# Exploring a nanobody's interface with a PH domain-containing protein

The target is a PH domain-containing protein from Bilateria.

Target sequence: MSSLLTLLFQNQLSGYLLRKFKNSNGWQKLWVVFTNFCLFFYKTHQDDFPLASLPLLGYTVGTPGESDSIHKEYVFKLQFKSHVYYFRAESEYTFERWMEVIKSAASATGRMSLLVPRDPPEMNGN

Starting nanobody, numbered sequentially along the chain: QVQLVESGGGSVQAGGSLRLSCAASGRTDSINLVAWFRQAPGKERENVAVIFVIDGATYYAESVKGRFTISRDNAKNTVYLQMNSLKPEDTAVYYCAALLALPETDDPLKPTNYWGQGTQVTVSS

All structures and effects on binding described here are computed, not measured.

## Leu102 to Thr and Asp107 to Leu

What happens when two positions in the binder's CDR3 loop trade polarity? Leu102 rests against the target's Phe41 and Tyr85, while Asp107 lies on target Phe21 and hydrogen-bonds to the Asn23 backbone.

Predicted affinity is lower. Thr102 keeps its backbone bonds but loses the aromatic packing, and Leu107 cannot make aspartate's side-chain bond. Either loss could be responsible, and the starting design remains the current lead.

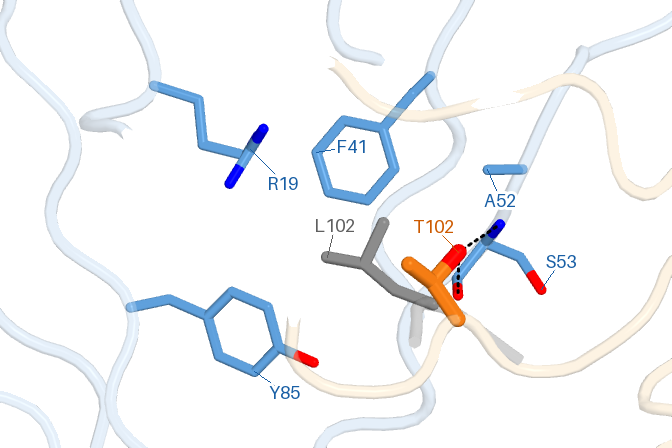
Leu102 to Thr near Phe41, Ser53 and Tyr85, with the old side chain gray, the new one orange and target residues blue. Only one of the repeated predictions is pictured each time, with dashes for its possible hydrogen bonds; the discussion ignores those that don't recur across predictions.

## Ile54 to Pro and Glu104 to Pro

How do two prolines fare? Ile54 in CDR2 touches the target's Leu114 and Leu115, and Glu104 in CDR3 hydrogen-bonds to target His83.

The modelled interaction gets stronger, and this mutant becomes the current lead. Neither proline makes a steady target contact, so the contacts don't explain the gain. Proline restricts the backbone, which might help hold the loops in a useful shape.

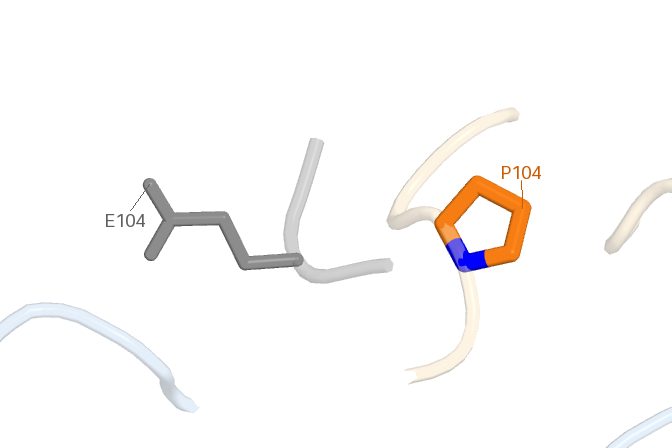
Glu104 to Pro, with the old binder laid onto the new pose and no target residue close enough to draw.

## Asp107 to Ser and Thr112 to Ser

Can serine do either job in CDR3? In the current lead, Asp107 forms a salt bridge with target Arg19 and bonds to the backbone of Lys22 and Asn23. Thr112 grips target Leu51 through backbone and side-chain hydrogen bonds.

The pair is predicted to destabilize the complex. Ser107 only grazes the target, and Ser112 retains just the backbone pairing. Losing a negative charge beside arginine and lysine plausibly contributes.

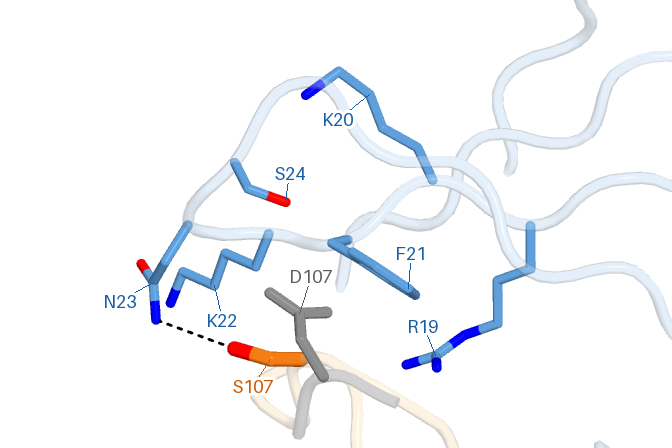
Asp107 to Ser beside target Arg19, Phe21, Lys22 and Asn23.

## Leu100 to Phe and Pro111 to Phe

What do aromatic rings do in CDR3? Leu100 bonds through its backbone to target Ser53, and Pro111 just brushes target Leu51.

The substitutions are computed to be unfavorable. Phe111 reaches target Lys43 and Leu51, but the binder shifts, breaking the salt bridge from its framework Arg45 to target Asp48. The added bulk may prevent it from seating as before.

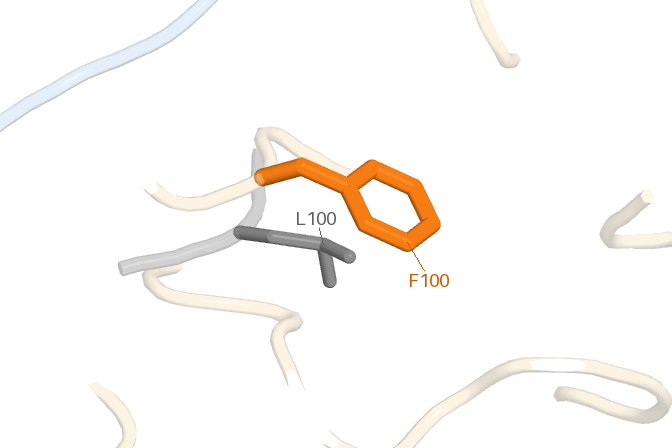
Leu100 to Phe, with no target residue near enough to draw.

## Asp55 to Trp and Pro108 to His

How does the interface respond to larger side chains in both loops? Asp55 in CDR2 hardly meets target Arg111, while Pro108 in CDR3 sits against target Phe21 and Gln28.

Predicted affinity drops. Trp55 finds a broad patch including target Phe37, Met112 and Leu115. However, His108 loses Gln28, and neighboring Asp107 loses its salt bridge to Arg19, which may outweigh the new packing.

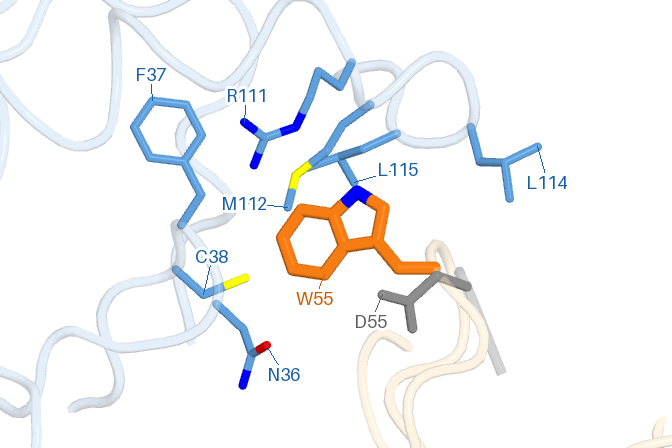
Asp55 to Trp near target Asn36, Phe37, Cys38, Met112 and Leu115.

## Ala101 to Lys and Pro103 to Asp

What about adding charges to CDR3? Ala101 touches the target's Pro55, and Pro103 touches its Leu54.

This mutant is predicted to be harmful to binding. Lys101 still meets Pro55, but Asp103 leaves Leu54 and only skims target Tyr85. Neither gains a salt bridge, so charge may be poorly suited to this largely nonpolar stretch.

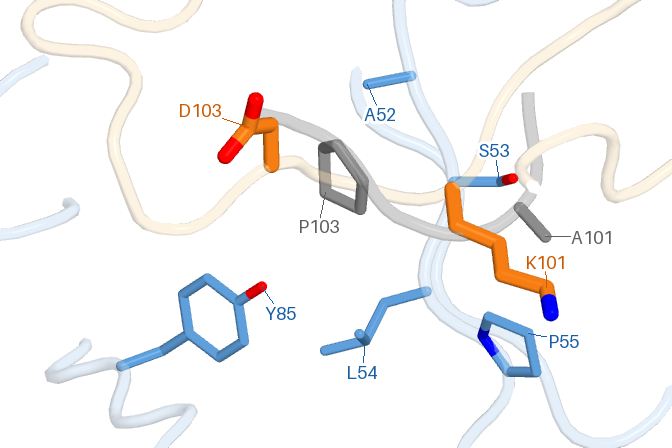
Pro103 to Asp and Ala101 to Lys near target Leu54, Pro55 and Tyr85.

## Ala35 to Thr and Asp107 to Glu

Do modest increases in size matter? Ala35 in CDR1 lies at the edge of target Phe49, and Asp107 holds Arg19 and the target loop from Phe21 to Asn23.

The modelled interaction gets weaker. Thr35 gains contact with Phe49 as binder Leu33 loses it. Glu107 keeps the charge but makes only a backbone bond to Arg19, suggesting that aspartate's shorter reach matters too.

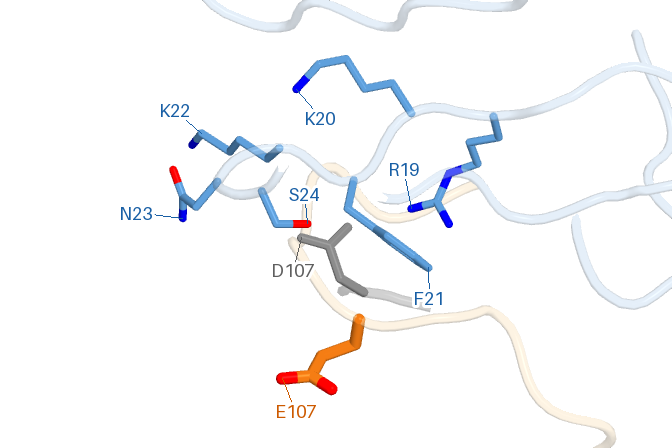
Asp107 to Glu beside target Arg19, Lys22 and Asn23.

## Asp107 to Ile and Asn113 to Asp

Can the negative charge move along CDR3? Asp107 pairs with target Arg19, while Asn113 lies against target Phe49 and Leu51 and bonds to the Pro50 backbone.

Predicted affinity is far lower. The binder shifts, Ile107 touches only target Gly125, and Asp113 has no lasting contact. Aspartate lacks asparagine's side-chain hydrogen-bond donor, so both positions probably give up a polar anchor.

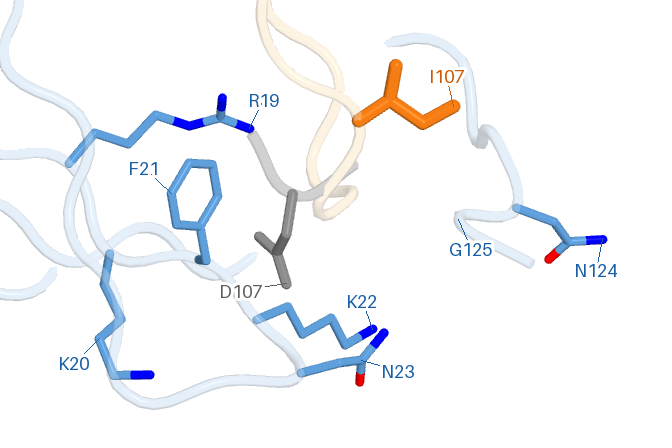
Asp107 to Ile with target Arg19, Phe21, Lys22 and Gly125.

## Leu33 to Asp and Leu102 to Ser

What follows when two leucines turn polar? Leu33 in CDR1 nestles against target Phe40 and Phe49, whereas Leu102 now only brushes target Ser53 and Leu54.

The change is computed to be strongly unfavorable. The prediction settles on no reliable pose, so new contacts cannot be read. Burying a carboxylate against phenylalanines is a plausible cause, though Ser102 may share the blame.

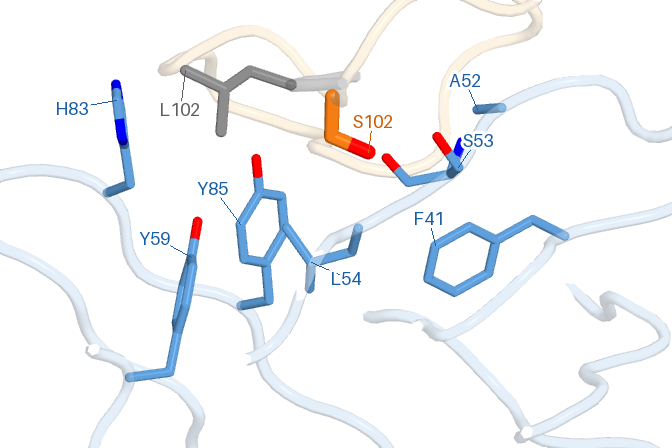
Leu102 to Ser, laid onto the earlier design's pose near target Phe41, Ser53, Leu54 and Tyr85.

## Tyr59 to Asn and Leu99 to Tyr

Does it matter where a tyrosine sits? Tyr59 in CDR2 contacts target Leu8 and Asn36. Leu99 in CDR3 fits among target Phe40 and the run from Phe49 to Ser53.

The modelled interaction becomes much weaker. Asn59 stays by Leu8, but Tyr99 retains only Pro50, and the framework loses hold of target Asp48. Tyrosine may be too large for the space leucine fills.

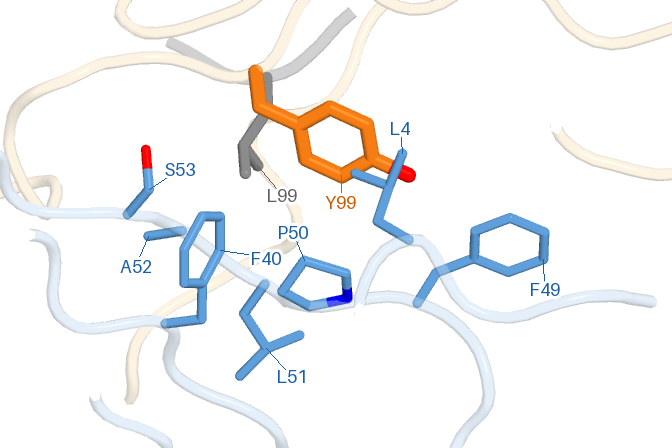
Leu99 to Tyr among target Phe40, Phe49, Pro50 and Leu51.

## Ala57 to Ile and Thr105 to Asp

What comes of changing two residues on the fringe? Ala57 in CDR2 has no steady target contact, and Thr105 in CDR3 lightly touches target Lys22 and Tyr85.

These substitutions are predicted to stabilize the complex, and both join the prolines in the current lead. Asp105 forms a salt bridge with Lys22 and a hydrogen bond to Tyr85, while Ile57 just grazes target Asn36. The pose shifts, bringing binder Pro104 against target Phe41 and Leu54. The charge pairing is an attractive explanation, although neither substitution is tested alone.

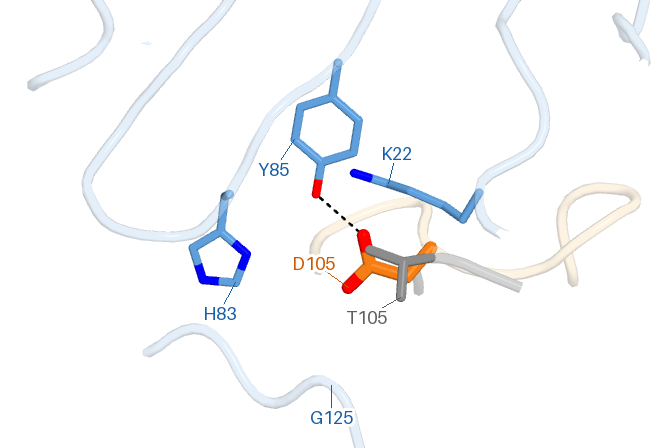
Thr105 to Asp near target Lys22, His83 and Tyr85.

## Asp106 to Ala and Leu109 to Val

What does trimming CDR3 do? Asp106 bonds through its backbone to target Arg19, and Leu109 lies among target Arg19, Phe41, Leu51 and Ala52.

Predicted affinity falls. Ala106 preserves the backbone bond, but Val109 loses Phe41 and Ala52 while gaining Leu30, and the pose moves. Valine may be too short to fill this hydrophobic spot.

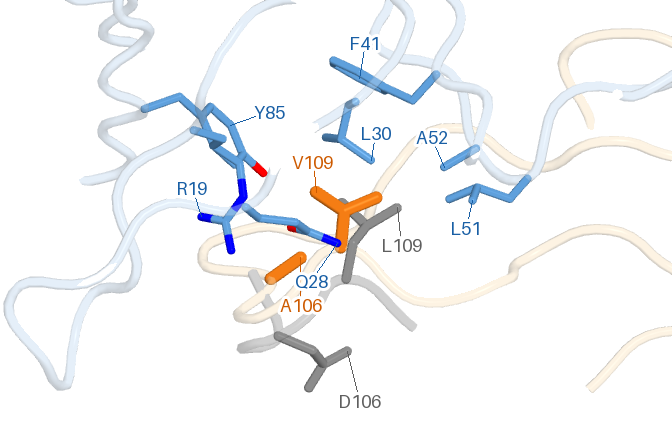
Leu109 to Val and Asp106 to Ala near target Arg19, Leu30, Phe41 and Leu51.

## Ala101 to Lys and Pro108 to Lys

How are two lysines received in CDR3? Ala101 rests on target Pro55, and Pro108 on target Gln28.

The pair is predicted to be very harmful. Lys101 keeps Pro55, Lys108 moves to target Phe21, and binder Pro104 loses Arg19 and Phe41. Positive charge near the target's Arg19 and Lys22 could be costly, as could losing proline's rigidity.

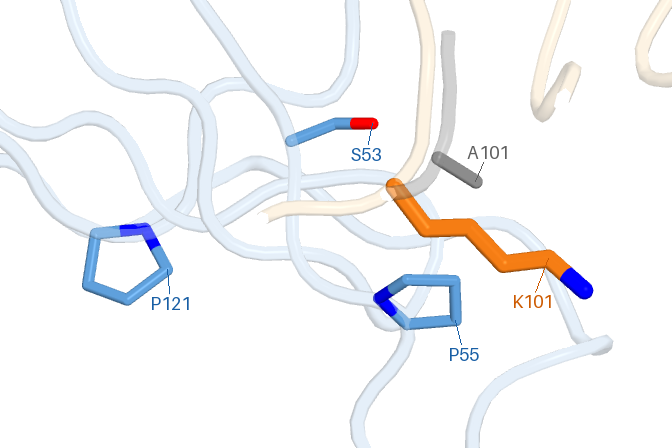
Ala101 to Lys near target Ser53, Pro55 and Pro121.

## Asp106 to Ala and Asn113 to His

Can histidine stand in for asparagine while an aspartate is pared back? Asp106's backbone meets target Arg19, and Asn113 bonds to the backbone of target Pro50.

Predicted affinity is much lower. His113 still touches target Phe49 and Leu51 but lacks the Pro50 bond, and Ala106 scarcely reaches Arg19. The binder shifts, perhaps to accommodate the ring.

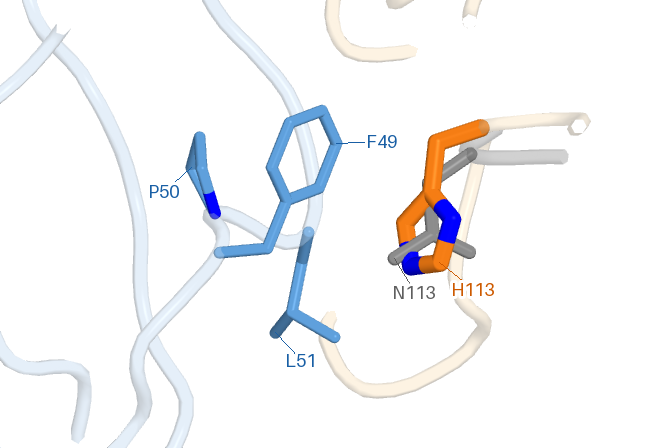
Asn113 to His beside target Phe49, Pro50 and Leu51.

## Ala97 to Trp and Leu99 to Phe

What happens with more aromatic surface at the base of CDR3? Ala97 and Leu99 both touch target Phe49, with Leu99 also reaching Phe40 and Pro50 through Ser53.

This mutant is predicted to destabilize the complex severely. Trp97 meets Phe49, but Phe99 and binder Leu33 lose it, and the Arg45 salt bridge to target Asp48 breaks as the pose shifts. Crowding is the likely reason.

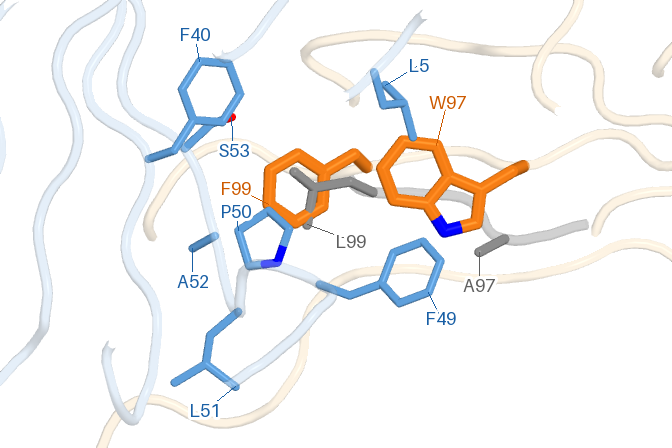
Leu99 to Phe and Ala97 to Trp around target Phe40, Phe49 and Leu51.

## Pro108 to Lys and Asn113 to His

How do these two substitutions behave together? Pro108 contacts target Gln28, and Asn113 holds the target's Phe49 to Leu51 stretch.

The modelled interaction is far weaker. Lys108 again moves to target Phe21, and the pose shifts, separating binder Pro104 from Arg19 and Phe41. His113 keeps the Pro50 bond this time, so losing that bond cannot explain both histidine mutants. A disturbed CDR3 shape could.

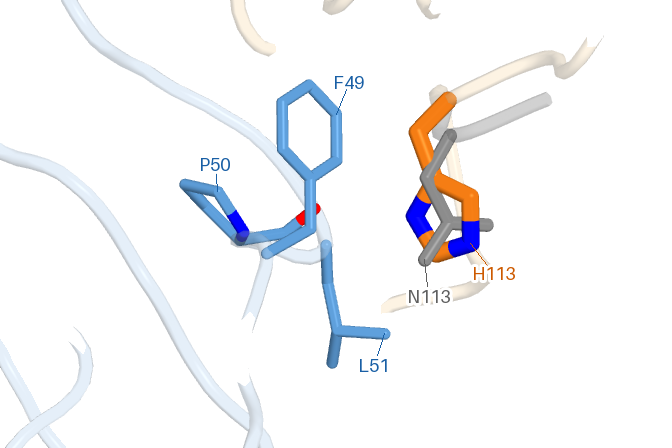
Asn113 to His with target Phe49, Pro50 and Leu51.

## What this target wants from a binder

The best design carries Ile54 to Pro, Ala57 to Ile, Glu104 to Pro and Thr105 to Asp. Its predicted affinity is far higher than the starting design's, and its modelled interface is confident.

Final sequence: QVQLVESGGGSVQAGGSLRLSCAASGRTDSINLVAWFRQAPGKERENVAVIFVPDGITYYAESVKGRFTISRDNAKNTVYLQMNSLKPEDTAVYYCAALLALPPDDDPLKPTNYWGQGTQVTVSS

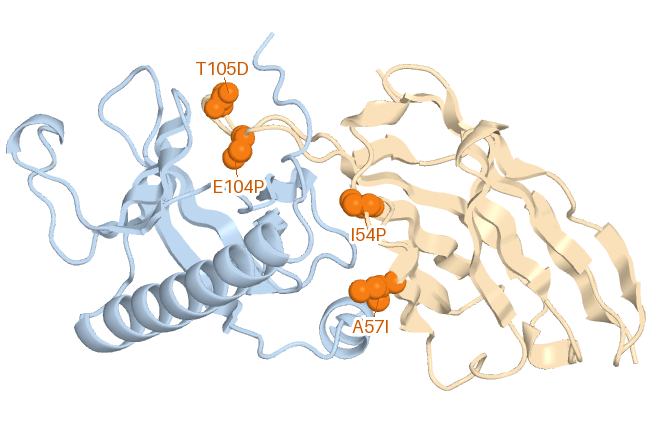
The final complex, with the target pale blue, the binder pale orange and the changed side chains as orange spheres.

Because substitutions come in pairs, lessons about single positions are inferences. The predictions favor a snug hydrophobic fit around target Phe40 and Phe49, built from binder Leu33, Phe37, Ala97, Leu99 and Trp115, with Arg45 pairing with target Asp48 alongside. Binder Pro104 and Leu109 cover target Phe41, while Phe52 and Tyr59 meet the helix bearing target Leu8.

They also favor short acidic side chains facing the target's basic residues: Asp105 for Lys22 and Asp107 for Arg19. Binder Thr112 and Asn113 supply hydrogen bonds to the target backbone at Leu51 and Pro50.

The predictions argue against aromatic bulk at binder positions 97 and 99, charge at 33, lysine at 101 or 108, and replacing Asp107 or Asn113. Extra contact at one position appears to be a poor trade when it displaces these anchors.